# Shaping an antibody interface on a MoaD-related protein

## The starting complex

The starting design is an antibody Fv whose heavy and light chains meet a helical face of the target and the loops beside it. The target is a molybdopterin cofactor biosynthesis MoaD-related C-terminal domain-containing protein from unclassified Chloroflexota, possibly just one domain of it. All structures and effects described here come from a model, and none has been checked by experiment.

Target sequence: MFQHIYELRSMPLWLLQIYLEEVNGILQENGWYIGPGWRAKIEKMNDFHIGSLSVGQVRLEWWGDEVANKEILPKLEQKMIRAGG

Starting design: VH: DVQLQESGPSLVKPSQTLSLTCSVTGDSITSGFWSWIRKFPGNRLEYMGYVTISENTFYNPSLKSRISITRDTSKNQYYLDLNSVTTEDTATYYCANGSLDYWGQGTLVTVSA VL: DIVLTQSPATLSVTPGNSVSLSCRASQSVDDNLHWYQQKSHESPRLLIKFASQLESGIPSRFSGSGSGTDFTLSINSVETEDFGMYFCQQSEEPLLTFGGGTKLEIK

A model of the two together, with the target as the first chain:
Amino acid sequence: MFQHIYELRSMPLWLLQIYLEEVNGILQENGWYIGPGWRAKIEKMNDFHIGSLSVGQVRLEWWGDEVANKEILPKLEQKMIRAGG
Amino acid sequence: DVQLQESGPSLVKPSQTLSLTCSVTGDSITSGFWSWIRKFPGNRLEYMGYVTISENTFYNPSLKSRISITRDTSKNQYYLDLNSVTTEDTATYYCANGSLDYWGQGTLVTVSA
Amino acid sequence: DIVLTQSPATLSVTPGNSVSLSCRASQSVDDNLHWYQQKSHESPRLLIKFASQLESGIPSRFSGSGSGTDFTLSINSVETEDFGMYFCQQSEEPLLTFGGGTKLEIK
């Protein structure tokens, strides 16, 4: 399995959950999404304010086999790019 | 490109169910998730909820269990049902895609005895 | 619920001048804030997504800035077609909420 780590701005957690479901991910009790040949975990990074600025991000940890990384991951990446602009 | 169009009755009596249809052209409704929004007299916008490609839903808690959003992929349509309406449900109802970058024209629904 | 407070409620401007519209969130929404224009008898039109990203087809005189709780929509050299209502909207949570709107009108 090959790992891909994303640190995303312009991507709220609830929307990333929908995108994982759109590529047939199923949320498990341990917090991982599981799909054919892949697994992923998402989390909100700790937010803090420095003056008026927010530094929050969403982290996506993806693990996929060669087929999932070739056939599924690009579809997920396209959704993330479209949402973020 | 994607176009959305609301249809349904313009007048509904209190205690009845308000039922609206959104017809989508230019894309399949299975390509994303879809929303309903309403605008009250006085320009207040309220998000009502969405339905996803796997038919999961999110509903605004203020609508409690009065709301249902469903879809029919064979017709490329999705639907709003709002039960037990009152005059406070008088609004212009919009359908939109999930990211709210494509909106229908809106349909005014008046709830009156 | 995340409350968005827009100010001013009404903004009168002579075409050719520049304006700024404010949106303040009751809690941080990071950059998950969007701006819409709604003219009379039309549906809302997305202008700015994710605080500062200009939507395709929107004139470059529109721009957005801010993050967290304090956001600004700027219109450089207002044109007559810009008059109407402007709404901010947050997507930090699945319960999307809108601001109360700013009416931009001719002075």
């Amino acid at each position: 399995m090959f790992q891909h780590i994303y640190e995303l701005r312009s991507m709220p957690l609830w929307l990333l959950q929908i995108y994982l479901e759109e590529v047939n991910g199923i949320l498990q009790e341990n917090g991982w999404y599981i799909g054919p040949g892949w697994r992923a975990k998402i989390e909100k990074m700790n937010d803090f304010h420095i003056g008026s600025l927010s530094v929050g991000q969403v982290r996506l940890e993806w693990w996929g086999d060669e087929v999932a990384n070739k056939e599924i991951l690009p579809k997920l990446e396209q959704k993330m790019i479209r949402a973020g602009g | 490109d994607v176009q959305l169009q609301e249809s349904g009755p313009s007048l509904v009596k209190p205690s009845q169910t308000l039922s609206l249809t959104c017809s989508v052209t230019g894309d399949s409704i299975t390509s994303g998730f879809w929303s309903w929004i309403r605008k009250f007299p006085g320009n207040r916008l309220e998000y009502m909820g969405y339905v996803t490609i796997s038919e999961n839903t999110f509903y605004n808690p203020s609508l409690k269990s009065r709301i249902s959003i469903t879809r029919d992929t064979s017709k490329n349509q999705y639907y709003l049902d709002l039960n037990s309406v009152t005059t406070e449900d008088t609004a212009t109802y919009y359908c939109a895609n999930g990211s709210l970058d494509y909106w229908g024209q809106g349909t005014l629904v008046t709830v009156s005895a | 619920d995340i409350v968005l407070t827009q100010s001013p409620a009404t903004l009168s401007v002579t075409p050719g001048n520049s304006v700024s519209l404010s949106c303040r969130a009751s809690q941080s929404v990071d950059d998950n804030l969007h701006w819409y224009q709604q003219k009379s008898h039309e549906s809302p039109r997305l202008l700015i997504k994710f605080a500062s990203q200009l939507e395709s087809g929107i004139p470059s005189r529109f721009s957005g800035s801010g993050s967290g709780t304090d956001f600004t929509l700027s219109i450089n050299s207002v044109e007559t077609e810009d008059f109407g209502m402007y709404f901010c909207q947050q997507s930090e949570e699945p319960l999307l909420t809108f601001g109360g709107g700013t009416k931009l009108e001719i002075k």

The prefixes H: and L: mark the antibody's heavy and light chains, and unprefixed residues belong to the target. Numbering is sequential along each chain.

H:Phe33 lies against the hydrophobic helix residues Trp14, Leu15 and Ile18. H:Tyr50 also covers Trp14 and Ile18, while L:Pro94 and L:Leu96 close in on Trp14. Farther along the helix, H:Asn56 hydrogen-bonds to Glu21 and H:Ile53 touches Glu22. The light chain also reaches Ser10, Pro12, Ala83 and Gly84, and both L:Asp30 and L:Glu92 form salt bridges with Lys44.

## CDR-H1, CDR-H2 and their neighbours

Round 1 tries H:Gly32Pro, and predicted binding is essentially unchanged. The glycine in CDR-H1 only grazes Glu22, whereas the proline rests on Tyr6, Leu8 and Gly85 in a different binding pose. Proline restricts the backbone, which may contribute to the shift. The mutation is not kept.

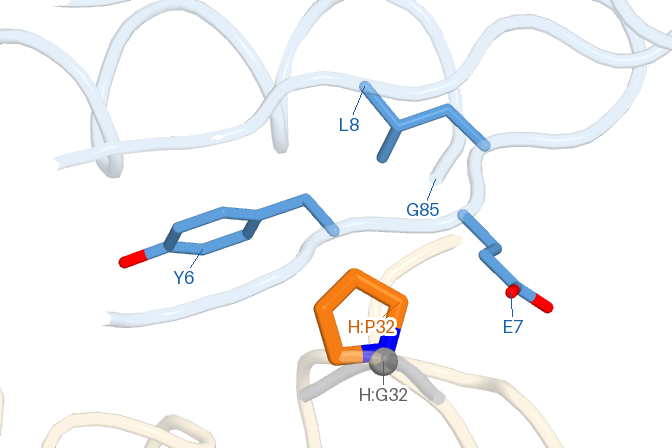
H:Gly32Pro near Tyr6, Leu8 and Gly85, with the old binder laid onto the new pose; in close-ups, old side chains are gray, new ones orange and target residues blue. Throughout, dashed lines are the polar contacts of just the one model drawn; the description keeps to bonds found in a majority of the models.

Round 2 combines H:Ser31Lys, H:Thr52Val and L:Phe50Leu, and the variant is much less likely to bind, by the model. Originally, H:Ser31 brushes Lys79, H:Thr52 touches Ile18, and L:Phe50 in CDR-L2 covers Ser10, Ala83 and Gly84. The variant has no reliable pose. Placing lysine beside lysine could be costly, as could losing the hydroxyl or the ring, but these effects cannot be separated.

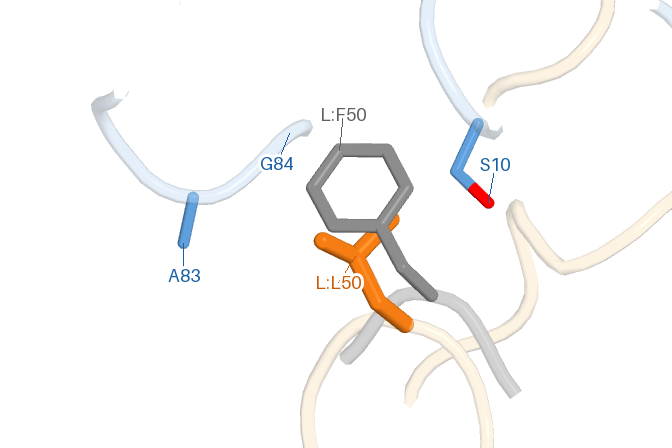
L:Phe50Leu with Ser10, Ala83 and Gly84.

With H:Tyr50Phe and H:Tyr102Trp in round 3, the predicted effect is neutral, and the starting design stays. Phenylalanine in CDR-H2 covers Trp14 and Ile18 just as tyrosine does, suggesting that the hydroxyl is dispensable. Neither residue at H:102, in CDR-H3, makes lasting contact with the target.

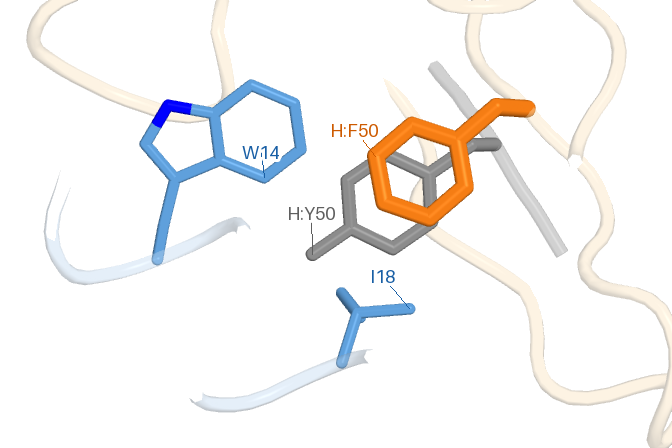
H:Tyr50Phe with Trp14 and Ile18.

H:Asn56Phe, in round 4, also leaves predicted binding about level and is set aside. The hydrogen bond from CDR-H2 to Glu21 gives way to packing against that residue. New backbone hydrogen bonds, from H:Ser31 to Lys79 and from H:Phe33 to Glu22, may offset the loss.

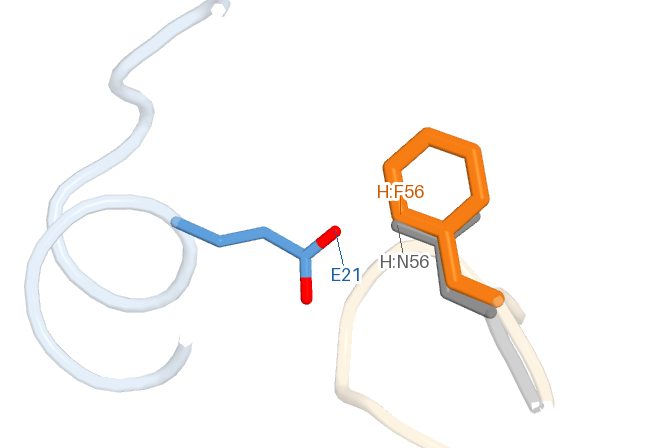
H:Asn56Phe beside Glu21.

Round 5 rewrites CDR-H1 with H:Ser31Gly, H:Gly32Gln and H:Phe33Met, and the variant is predicted to bind about as well as the start. The pose, however, changes. H:Gly31 and H:Gln32 hydrogen-bond to the backbone of Glu7, and the glutamine leans on Arg9. H:Met33 meets Glu77, Met80 and Ile81, so this tie says little about how methionine would suit the Trp14 patch. These mutations are dropped.

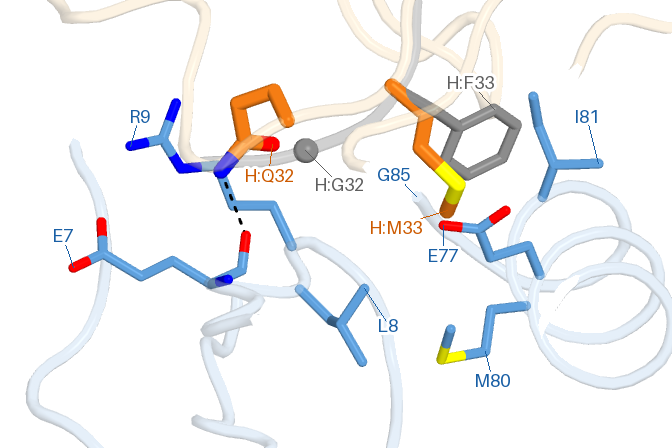
H:Phe33Met and H:Gly32Gln near Glu7, Arg9, Glu77, Met80 and Ile81, with the old binder laid onto the new pose.

## Around Trp14 and Ile18

In round 6, H:Tyr50Met is predicted to impair binding severely. The tyrosine's contacts with Trp14 and Ile18 are replaced by no dependable pose at all. Since phenylalanine is tolerated in round 3, the likely requirement is a flat, rigid ring, which a flexible methionine cannot supply despite being hydrophobic.

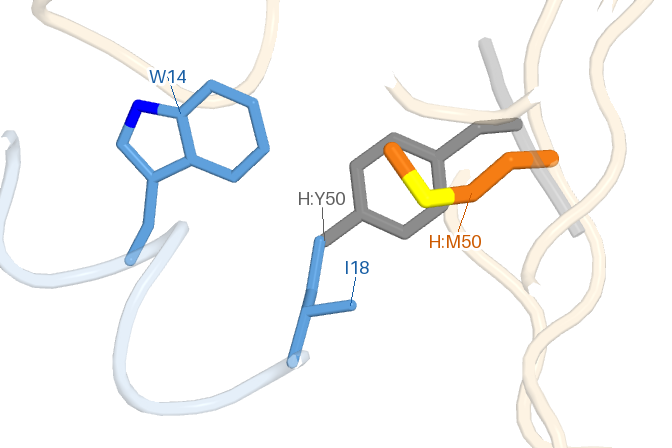
H:Tyr50Met with Trp14 and Ile18.

For H:Phe33Ile with L:Glu92Leu, in round 7, the predicted effect is strongly negative. The pair removes both the ring over Trp14, Leu15 and Ile18 and the CDR-L3 charge that pairs with Lys44. Either loss could explain why the model cannot place the variant with confidence.

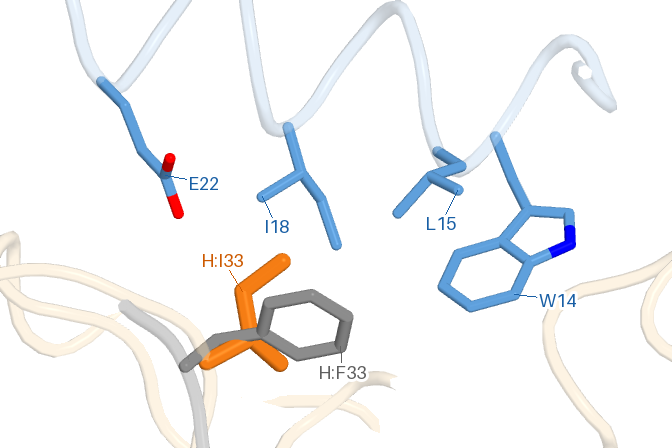
H:Phe33Ile near Trp14, Leu15, Ile18 and Glu22, with the variant laid onto the earlier design's pose.

Round 8 introduces H:Phe33Tyr and H:Thr52Leu, and predicted binding is weaker. Both original residues touch Ile18, and the variant's pose is uncertain. An added hydroxyl and a larger neighbour might disturb this shared packing, though neither is tested alone.

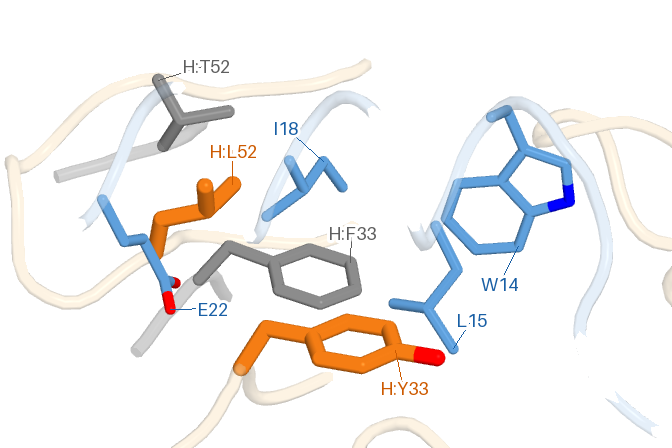
H:Phe33Tyr and H:Thr52Leu with Trp14, Leu15, Ile18 and Glu22.

Round 9 makes H:Tyr102Met, L:Pro94Leu and L:Leu96Ile, giving a variant predicted to bind far more weakly. No convincing pose emerges. H:Tyr102 has no persistent target contact, while both CDR-L3 residues normally cradle Trp14. Altered shape around that tryptophan is therefore a plausible cause, although an indirect effect of H:102 remains possible.

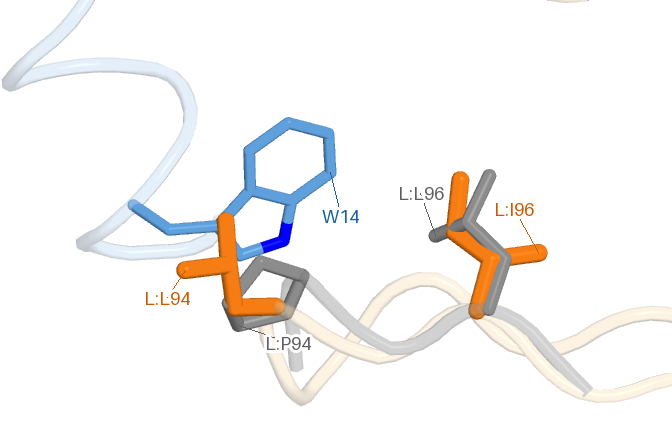
L:Pro94Leu and L:Leu96Ile beside Trp14, with the variant laid onto the earlier design's pose.

H:Phe33Trp alone, in round 10, makes the design less likely to bind, by the model. Tryptophan offers a broader ring to Trp14, Leu15 and Ile18, yet the model settles on no clear pose, so contacts cannot explain the result. The starting design is still the best design so far.

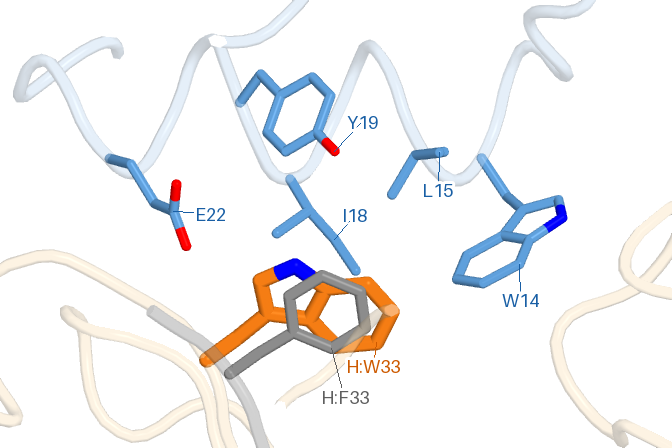
H:Phe33Trp with Trp14, Leu15, Ile18, Tyr19 and Glu22.

## CDR-H3 and CDR-L1

Round 11 tries H:Asp101Glu, which is predicted to improve binding and is carried forward. Neither acid holds a steady target contact at this stage, so the contacts offer no explanation. The longer side chain may simply bring its negative charge nearer to Arg82.

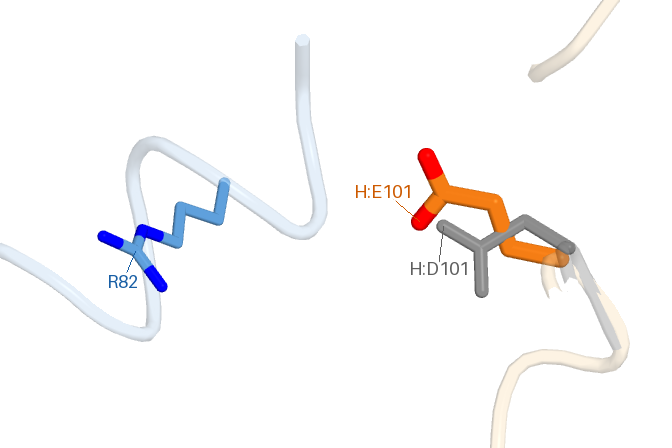
H:Asp101Glu with Arg82.

Round 12 adds H:Gly32Tyr, H:Ser99Glu and L:Asp31Leu, and predicted binding is stronger. H:Ser99 has no regular partner, but the glutamate packs against Tyr19, hydrogen-bonds to it and forms a salt bridge with Arg82. In CDR-L1, leucine gives up the aspartate's hydrogen bonds to Ser10 and lies against Ser10 and Val55, a natural partner for a nonpolar side chain. H:Tyr32 only skims Glu22 and Arg82.

CDR-H2 also gains contacts with Glu21, while the light chain loses the L:Asp30 salt bridge to Lys44, the L:Gln53 hydrogen bond to Gly84 and the L:Phe50 contact with Ser10. The new charge pair is an appealing explanation, but credit belongs to the three mutations together. All enter the best design so far.

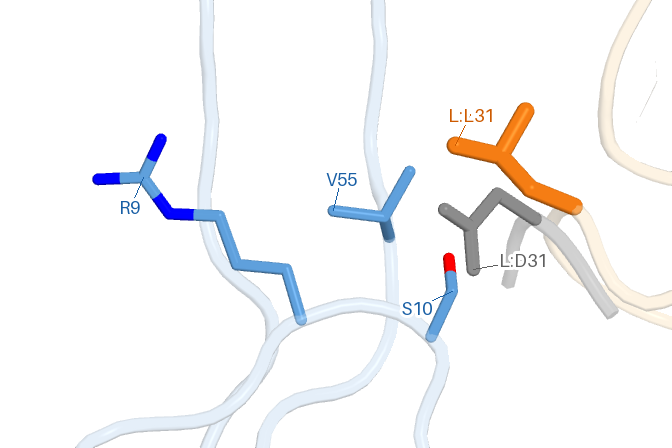
L:Asp31Leu with Arg9, Ser10 and Val55.

## The helical face and its rim

The predicted effect of H:Phe33Arg with L:Pro94Met, in round 13, is negative. Methionine still touches Trp14, but arginine keeps only Ile18 from the phenylalanine's hydrophobic partners and loses the backbone hydrogen bond to Glu22. H:Tyr50 slips off Trp14 and H:Thr52 off Ile18, although H:Tyr32 gains packing on Glu22 and Lys79. A charged side chain probably suits this greasy patch poorly, though the methionine may share the blame.

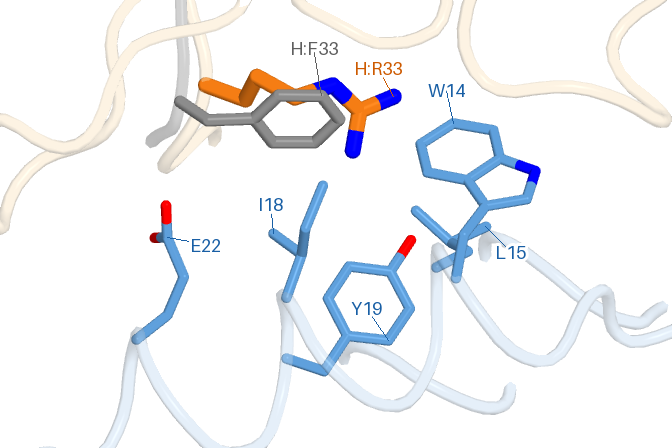
H:Phe33Arg with Trp14, Leu15, Ile18, Tyr19 and Glu22.

Round 14 pairs H:Phe33Trp with H:Ile53Ser, and the variant is predicted to bind more tightly. Tryptophan preserves the packing on Trp14, Leu15 and Ile18 and the backbone hydrogen bond to Glu22. Where isoleucine merely rests on Glu21 and Glu22, serine hydrogen-bonds to their backbone. H:Tyr50 loses contact with Trp14, and H:Ser54 its hydrogen bonds to Glu21.

The same tryptophan has a negative predicted effect in round 10, so context seems to matter. The small serine, or the mutations adopted in between, may help accommodate it. Both mutations are kept.

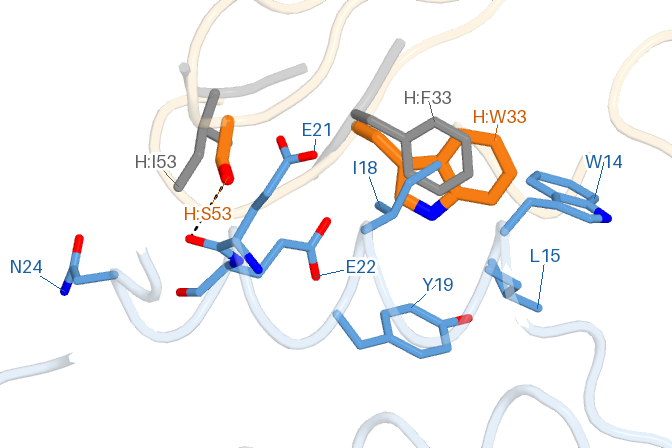
H:Phe33Trp and H:Ile53Ser with Trp14, Leu15, Ile18, Tyr19, Glu21 and Glu22.

Round 15 tests L:Phe50Thr and L:Ser91Met, with little change in predicted binding. Threonine hardly reaches Ala83 and Gly84, which the ring covers, while methionine in CDR-L3 turns a glancing contact with Trp14 into real packing. The loss and gain may cancel, and neither mutation is retained.

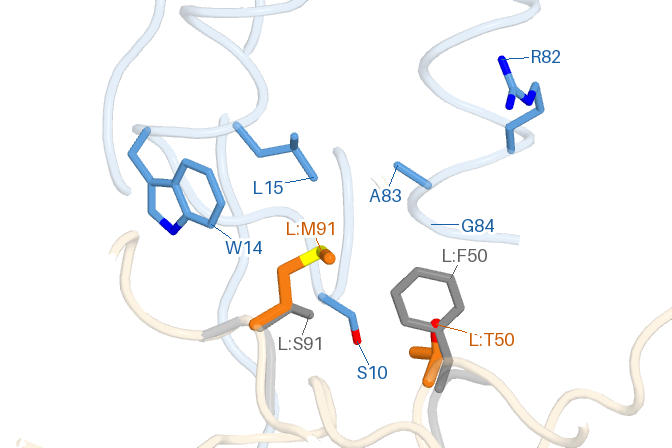
L:Phe50Thr and L:Ser91Met with Ser10, Trp14, Arg82, Ala83 and Gly84.

Together, H:Ser53Asn, H:Ser54His and L:Asp30Asn in round 16 are predicted to impair binding. H:Asn53 still hydrogen-bonds to the Glu21 backbone but loses Glu22, and H:His54 adds Asn24 to the serine's contact with Glu21. L:Asn30 keeps Ser10 and Gly56 but lets go of Val55, and L:Phe50 leaves Gly84. New bonds from H:Glu99 to Lys79 and from L:Leu31 to Ser10 apparently do not compensate. Small residues may fit this part of CDR-H2 better, but no mutation is isolated.

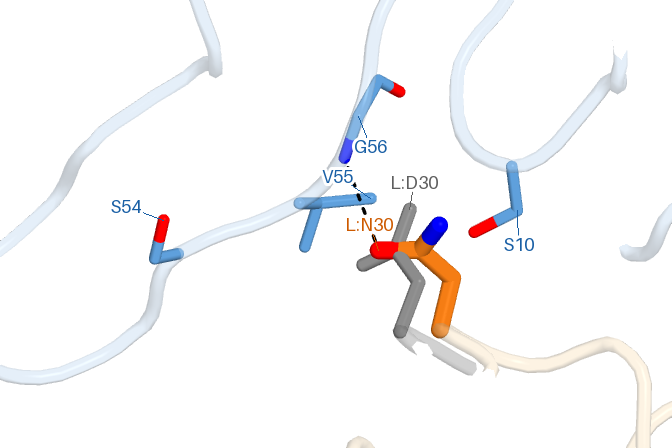
L:Asp30Asn with Ser10, Ser54, Val55 and Gly56.

## The whole interface

The best design overall comes from round 14 and carries H:Gly32Tyr, H:Phe33Trp, H:Ile53Ser, H:Ser99Glu, H:Asp101Glu and L:Asp31Leu. Its predicted binding is far stronger than that of the start, and the model is confident in its interface, where H:Glu101 now joins H:Glu99 in pairing with Arg82.

Final design: VH: DVQLQESGPSLVKPSQTLSLTCSVTGDSITSYWWSWIRKFPGNRLEYMGYVTSSENTFYNPSLKSRISITRDTSKNQYYLDLNSVTTEDTATYYCANGELEYWGQGTLVTVSA VL: DIVLTQSPATLSVTPGNSVSLSCRASQSVDLNLHWYQQKSHESPRLLIKFASQLESGIPSRFSGSGSGTDFTLSINSVETEDFGMYFCQQSEEPLLTFGGGTKLEIK

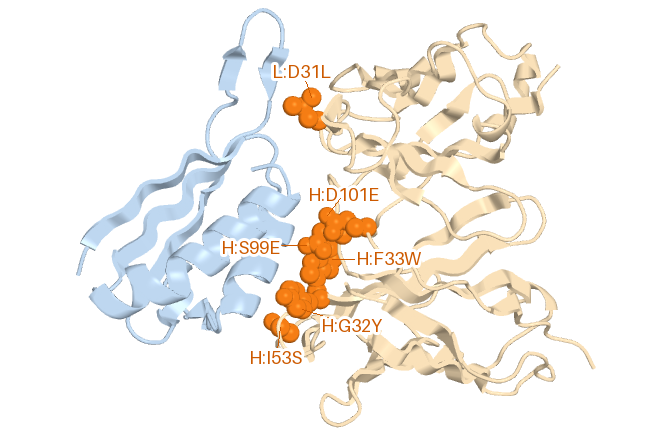
The whole final complex, with the target in pale blue, the binder in pale orange and side chains that differ from the start as orange spheres.

## What this target wants

The predictions favor aromatic cover for the Trp14, Leu15 and Ile18 patch: tyrosine or phenylalanine at H:50, and phenylalanine at H:33, or tryptophan in the final design's surroundings. They also favor keeping L:Pro94 and L:Leu96 against Trp14.

Around this core, they favor glutamates at H:99 and H:101 facing Arg82, and small polar residues at H:52 to H:54 along Glu21 and Glu22. Leucine at L:31 appears to suit Val55, though it is only tested in combination.

They argue against methionine at H:50 and, less firmly because other mutations accompany them, against isoleucine or arginine at H:33, valine or leucine at H:52, and larger residues in place of H:Ser53 and H:Ser54.